# Tuning a nanobody against an Arcticibacter cofactor biosynthesis protein

The starting design is a 124-residue nanobody that brings all three CDR loops against its target, a dinitrogenase iron-molybdenum cofactor biosynthesis domain-containing protein from Arcticibacter.

Target: MIIGIAIQENVLYSRIHRQFGRCPWFAIYDSSSDELTYVKNAEQDSVKDAGLNVASMLIAEGVTKVVAGRFGILTADYLREQRVQMIIPLKDEMTLEGLLENINPARVSKQKL

Starting design: QVQLQESGGGLVQPGGSLRLSCAASGRGALDRAVGWFRQAPGKGREFVASIRGPGGITDYTDSVKGRFTISRDNAKNTMYLQMNNLKPEDTATYYCARRRLMQPVGPASSYDHWGQGTQVTVSS

Folding the sequences together gives this model.
Amino acid sequence: MIIGIAIQENVLYSRIHRQFGRCPWFAIYDSSSDELTYVKNAEQDSVKDAGLNVASMLIAEGVTKVVAGRFGILTADYLREQRVQMIIPLKDEMTLEGLLENINPARVSKQKL
Amino acid sequence: QVQLQESGGGLVQPGGSLRLSCAASGRGALDRAVGWFRQAPGKGREFVASIRGPGGITDYTDSVKGRFTISRDNAKNTMYLQMNNLKPEDTATYYCARRRLMQPVGPASSYDHWGQGTQVTVSS
Repeated sequence: MIIGIAIQENVLYSRIHRQFGRCPWFAIYDSSSDELTYVKNAEQDSVKDAGLNVASMLIAEGVTKVVAGRFGILTADYLREQRVQMIIPLKDEMTLEGLLENINPARVSKQKL
Repeated sequence: QVQLQESGGGLVQPGGSLRLSCAASGRGALDRAVGWFRQAPGKGREFVASIRGPGGITDYTDSVKGRFTISRDNAKNTMYLQMNNLKPEDTATYYCARRRLMQPVGPASSYDHWGQGTQVTVSS
């Protein structure tokens, strides 16, 4: 399962970004292999269609779930049409690492100092 | 862990056809971009074709456009390369490969899972 996560910074302690199409970075996580990569959002400063363009790009990469604080109406309609699940964290302080541990509990068993 | 196994290679005359198969192990193994590379003796691995996304977005190297068709069957966890109008220049070991997240489609360095290869020989 491949998940696209809107984040503020390209680090594990990053907060989840409020806006899907305007975040500075995406974390792309493959839960089947525990593989994570960071991608700078090329659409962050686009004049229009930022969310749609990001959604299209993520879908083409195999993403089936996306995480952000909110989604624009057109972007949400497109994601729904493409059967991509939209996940909005309940906690404002949710970090990338915390989210990944919820998705893959095996990450919790490995403690980093 | 994803494992890939090619089959369907062989000896064929120019103008002939072959269909290569790439069986993937593991659920969701074809969820990422997957593709075919080929390597002739003494040369590097050359991109041939790729398929990605739920709509099946395809890319082909110019020398195979119109002759080769990449496809996949997610229910069988298998990718295919239909090769028509084969030429001696198509002679190579063909590899299936699975792309790293968010990497370019063409460079071999973008791929981190490889099959063992199947030989295709086009000779009169």

All structures and outcomes here are computed predictions, not measurements, and real binding may differ. Numbering is sequential along each chain, and mutations are always in the binder.

In CDR3, L101 rests on target I2, I28, E35 and T37, while M102 lies across target I28, T37, V39, M57 and E61. Salt bridges surround this patch: binder R32 in CDR1 pairs with target D30 and E35, binder R98 with target D30, and binder R99 with target E61. CDR2 sits against the helix carrying target I59 and A60. Each trial starts from the best design so far, called the parent sequence.

## CDR2 and CDR3 around the target helix

With R52P+M102L, predicted affinity decreases. Binder R52 only grazes target A60 and E61 in the parent sequence, whereas M102 spans target strand and helix. The variant has no reliable pose. Proline may distort CDR2, or branched leucine may fit less well than flexible methionine, but the trial cannot separate the two.

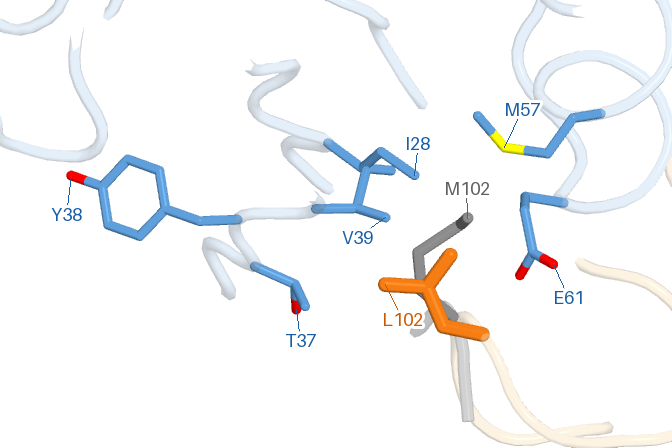
M102L near target I28, V39 and M57, with the old side chain gray, the new one orange and target residues blue. Only one of the repeated predictions is pictured each time, with dashes for its possible hydrogen bonds; the text follows the consensus of the predictions, so the two can differ.

G53E decreases predicted affinity sharply. The glycine forms a backbone-to-backbone hydrogen bond with target A60, and with glutamate the binder cannot be placed confidently. A long acidic side chain plausibly suits neither the space nor the charge near target E61.

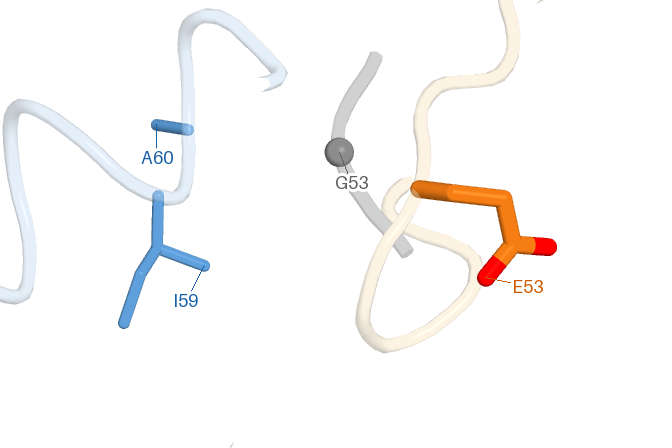
G53E beside target I59 and A60.

For R52K+P54R, predicted affinity increases, and the pair enters the parent sequence. Binder K52 turns a glancing contact into packing against target A60 and a salt bridge with E61. Binder R54 trades proline's contact with target I59 for hydrogen bonds to the backbone of target Q82 and R83, despite the latter's positive charge. Either mutation could supply the gain.

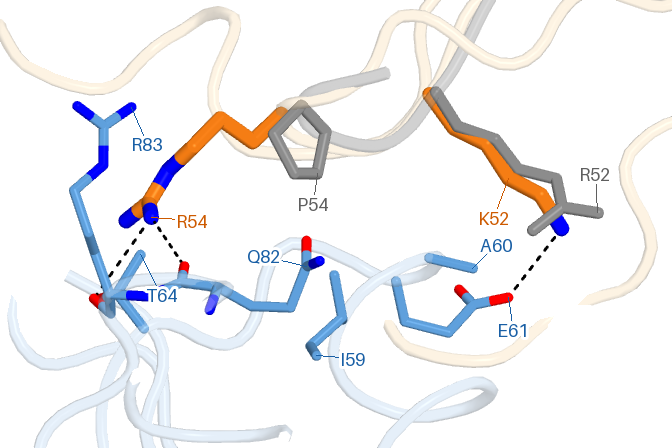
R52K+P54R with target I59, A60, E61, Q82 and R83.

L101F brings a large decrease in predicted affinity. Leucine touches target I2, E35 and T37 in this parent sequence, while the ring meets target I2, I28 and E61. Binder R32 loses its hydrogen bond to target S33, and binder K52 and I57 leave target A60. The extra bulk seems to disturb the neighbouring loops.

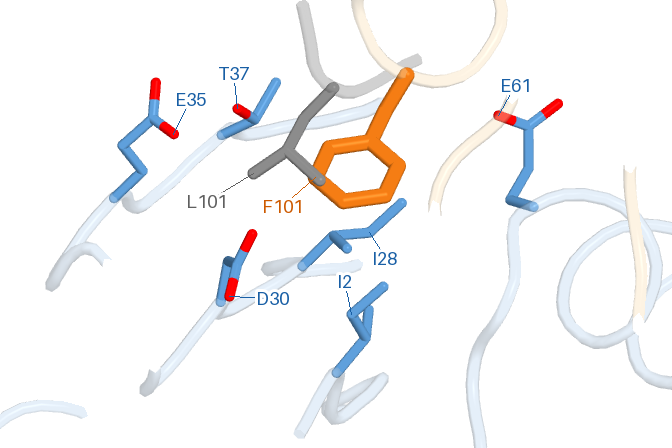
L101F among target I2, I28, E35, T37 and E61.

G53P increases predicted affinity and is carried forward. The backbone hydrogen bond to target A60 gives way to packing against target A60, E61 and G62. Binder K52 now also leans on target E61, and binder R54 shifts from target R83 and its like charge toward I59 and Q82, although binder I57 loses target A60. The compact ring may both fill space at the helix end and steady the loop.

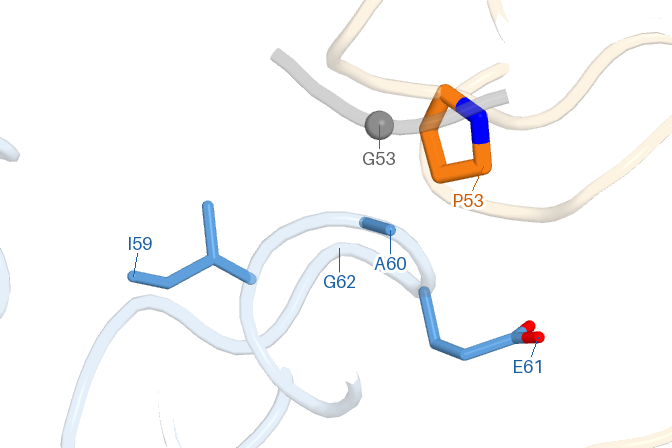
G53P next to target A60, E61 and G62.

After P53M, predicted affinity decreases, so proline stays. Methionine restores the backbone hydrogen bond to target A60 but packs only against G62, and binder R32 loses its bond to target S33. Proline's shape appears to be worth more than the recovered hydrogen bond.

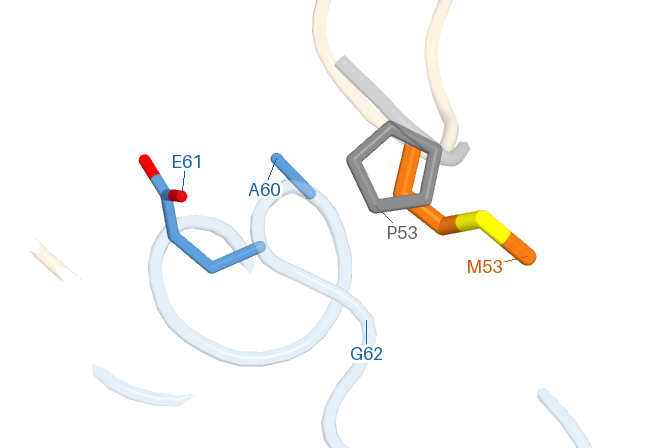
P53M next to target A60, E61 and G62.

## CDR1 and CDR3 over the target strands

D31V+L101P decreases predicted affinity. Binder V31 settles against target I2, which aspartate only brushes. Binder P101 keeps target I28 but gives up I2, E35 and T37, and binder M102 shifts from target T37 toward L58. Lost CDR3 packing is a likely cause, though neither mutation is tested alone.

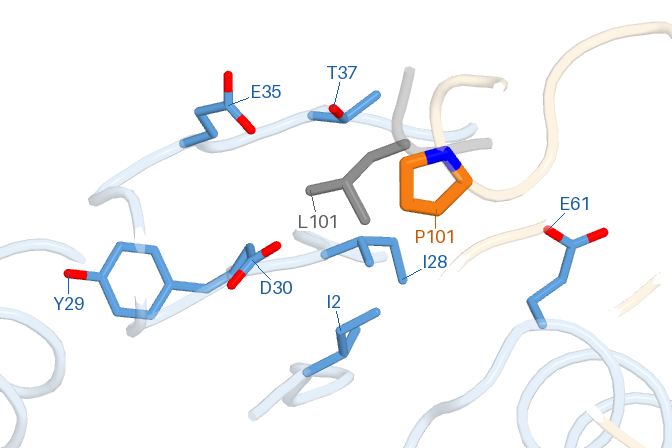
L101P among target I2, I28, E35 and T37.

R27K leaves predicted affinity essentially unchanged and is not kept. Arginine only skims target S32, and lysine makes no lasting contact, so there is apparently little to lose.

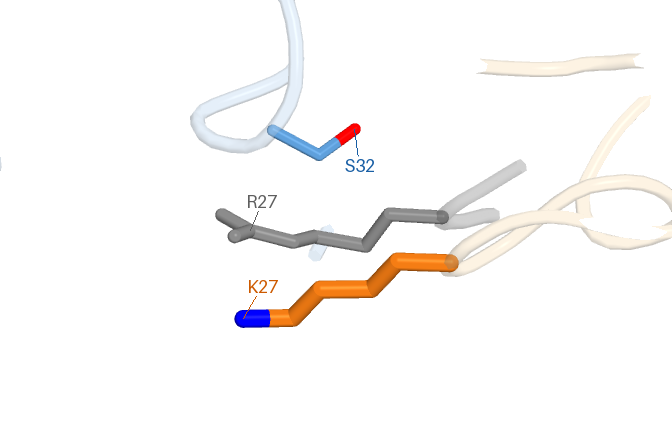
R27K near target S32.

With L101N, predicted affinity decreases steeply. Leucine covers target I2, I28, E35 and T37, while the variant yields no dependable pose. Asparagine is similar in size but polar, which suggests that this patch needs a nonpolar partner. Given the phenylalanine result, shape probably matters too.

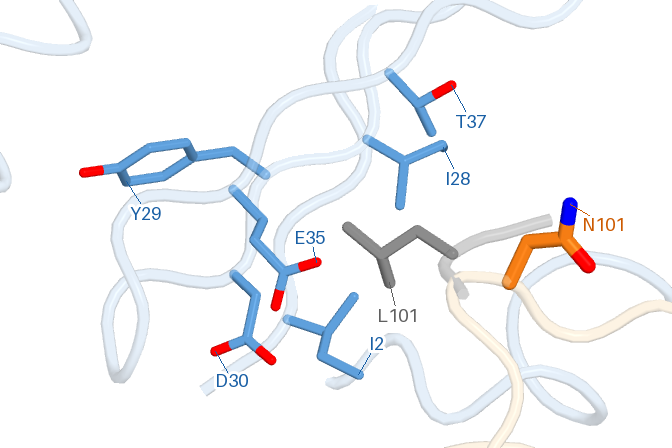
L101N overlaid on the parent's pose, with target I2, I28, E35 and T37.

R98G causes a large decrease in predicted affinity. In this parent sequence the arginine makes only marginal contact with target D30, and the variant cannot be placed reliably, so contacts do not explain the size of the loss. Glycine may loosen CDR3, or the positive charge may matter near this acidic surface.

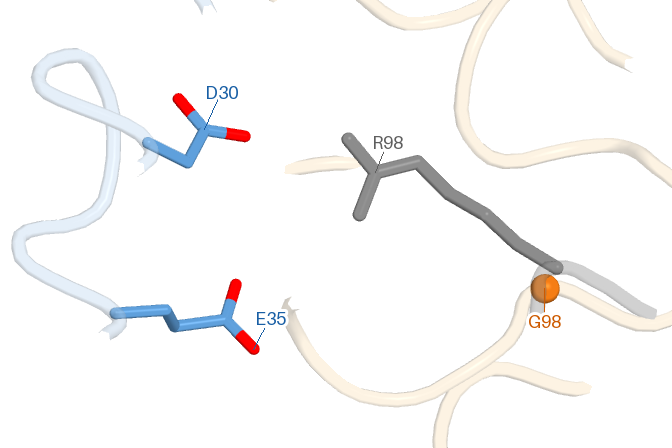
R98G overlaid on the parent's pose, with target D30 and E35.

## CDR2 near target Q82

For R54V, predicted affinity holds about level, and the parent sequence keeps arginine. Valine retains contact with target I59 and replaces the hydrogen bonds to Q82 with packing and a backbone hydrogen bond at target A60. Binder R32 also loses its bond to target S33. The gains and losses seem to cancel.

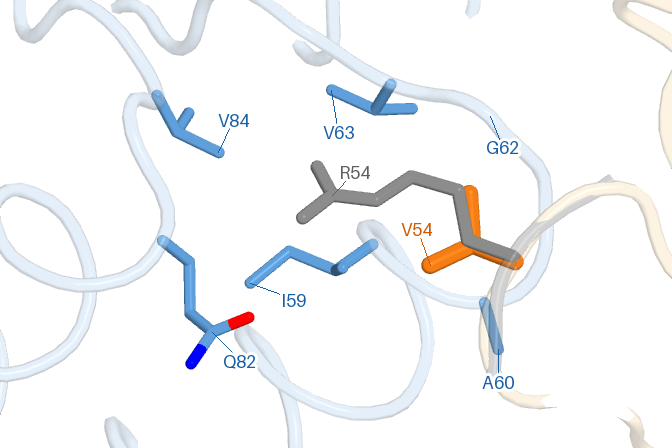
R54V with target I59, A60 and Q82.

## CDR1 and its neighbouring loops

R32Y+M102H decreases predicted affinity greatly. The pair removes both the arginine that bridges target D30 and E35 and the methionine lying on target I28, V39 and M57. No trustworthy pose emerges. Lost charge pairing and a polar ring on a largely hydrophobic patch are both plausible costs.

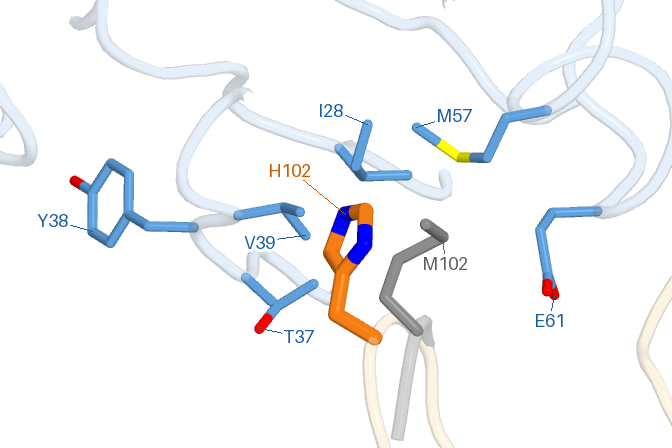
M102H overlaid on the parent's pose, with target I28, V39 and M57.

With L30F+D31I, predicted affinity increases, and both mutations join the parent sequence. Binder I31 nestles against target M1 and I2, where aspartate only grazes target I2, E61 and G62. Binder R98 gains a salt bridge with target E35, and binder L101 reaches target D30. Swapping an acid for a hydrophobe makes sense beside these nonpolar residues and target E61. Binder position 30 has no steady contact before or after, but could contribute through loop shape.

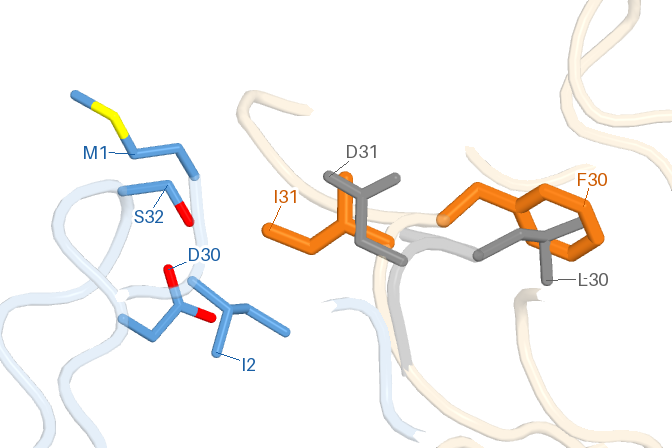
L30F+D31I near target M1, I2, D30 and S32.

I31N+R32Y produces a steep decrease in predicted affinity. Binder N31 loses the packing against target M1 and I2. Binder Y32 touches target I2 and hydrogen-bonds to D30, but being neutral it cannot replace the salt bridges. Binder L101 also comes away from target D30, E35 and T37, so the disruption appears to spread into CDR3.

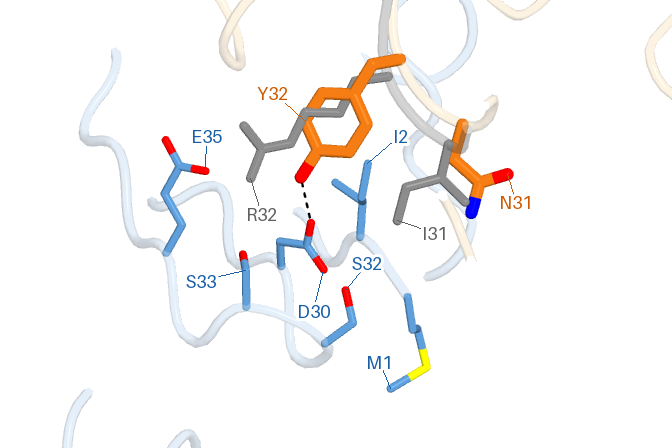
I31N+R32Y with target M1, I2, D30, S33 and E35.

R27H makes no appreciable difference to predicted affinity and is not adopted. Arginine rests against target S32 in this parent sequence, and histidine does the same. Together with the lysine result, this suggests a tolerant position.

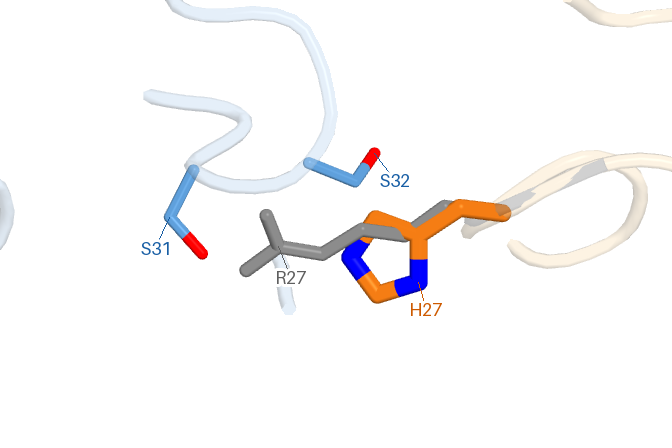
R27H beside target S31 and S32.

Under G28R+I31L, predicted affinity decreases sharply. Binder G28 skims target S32, whereas arginine finds no stable partner. Binder L31 fails to reproduce isoleucine's packing on target M1 and I2. Binder R27, R32 and L101 lose contacts with target S32, S33 and D30, respectively. Isoleucine's branching may matter, or CDR1 may need glycine's backbone freedom.

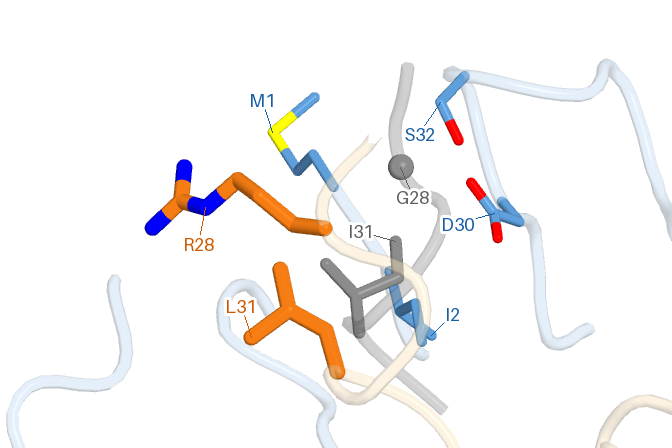
G28R+I31L near target M1, I2, D30 and S32.

R27L+P53K gives a large decrease in predicted affinity. In the parent sequence, binder R27 touches target S32 and binder P53 fits against target E61 and G62, but the variant's placement is uncertain. Since position 27 tolerates other substitutions, P53K is the likelier cause. That would match the glutamate and methionine results, with long side chains faring poorly at position 53 whatever their charge.

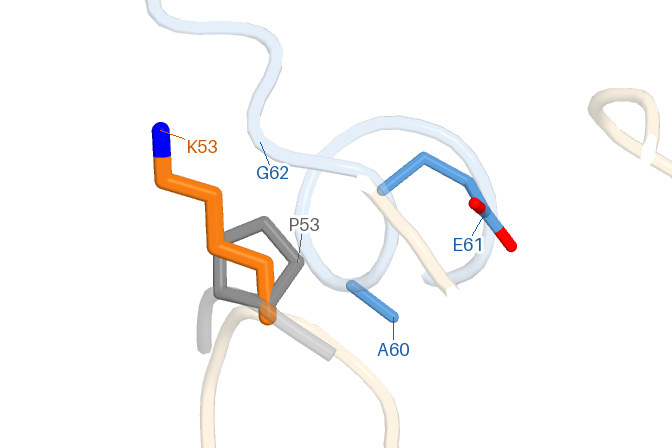
P53K next to target A60, E61 and G62.

## The whole interface

The best design carries L30F+D31I+R52K+G53P+P54R, and its predicted affinity is far higher than the starting design's, with a confidently modelled interface.

Final design: QVQLQESGGGLVQPGGSLRLSCAASGRGAFIRAVGWFRQAPGKGREFVASIKPRGGITDYTDSVKGRFTISRDNAKNTMYLQMNNLKPEDTATYYCARRRLMQPVGPASSYDHWGQGTQVTVSS

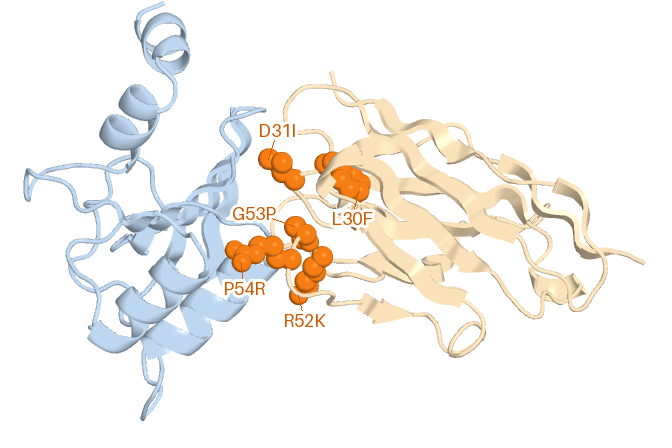
The final complex, with the target pale blue, the binder pale orange and side chains that differ from the start as orange spheres.

The predictions favor a hydrophobic centre bordered by positive charge. Binder L101 and M102 cover the patch around target I2, I28, V39 and M57, and binder I31 extends that cover to target M1. Binder R32 and R98 face the acidic D30 and E35 region of the target, while binder K52 and R99 pair with target E61. At the helix end, binder position 53 does best with compact proline. Single mutations support the choices at binder positions 53, 98 and 101, whereas the others rest on paired mutations or contacts alone.

Binder positions 27 and 54 accept some variety. The predictions argue against long side chains at binder position 53, aromatic or polar replacements for L101, and removing R98. Less certainly, they also favor leaving binder G28, I31, R32 and M102 as they are.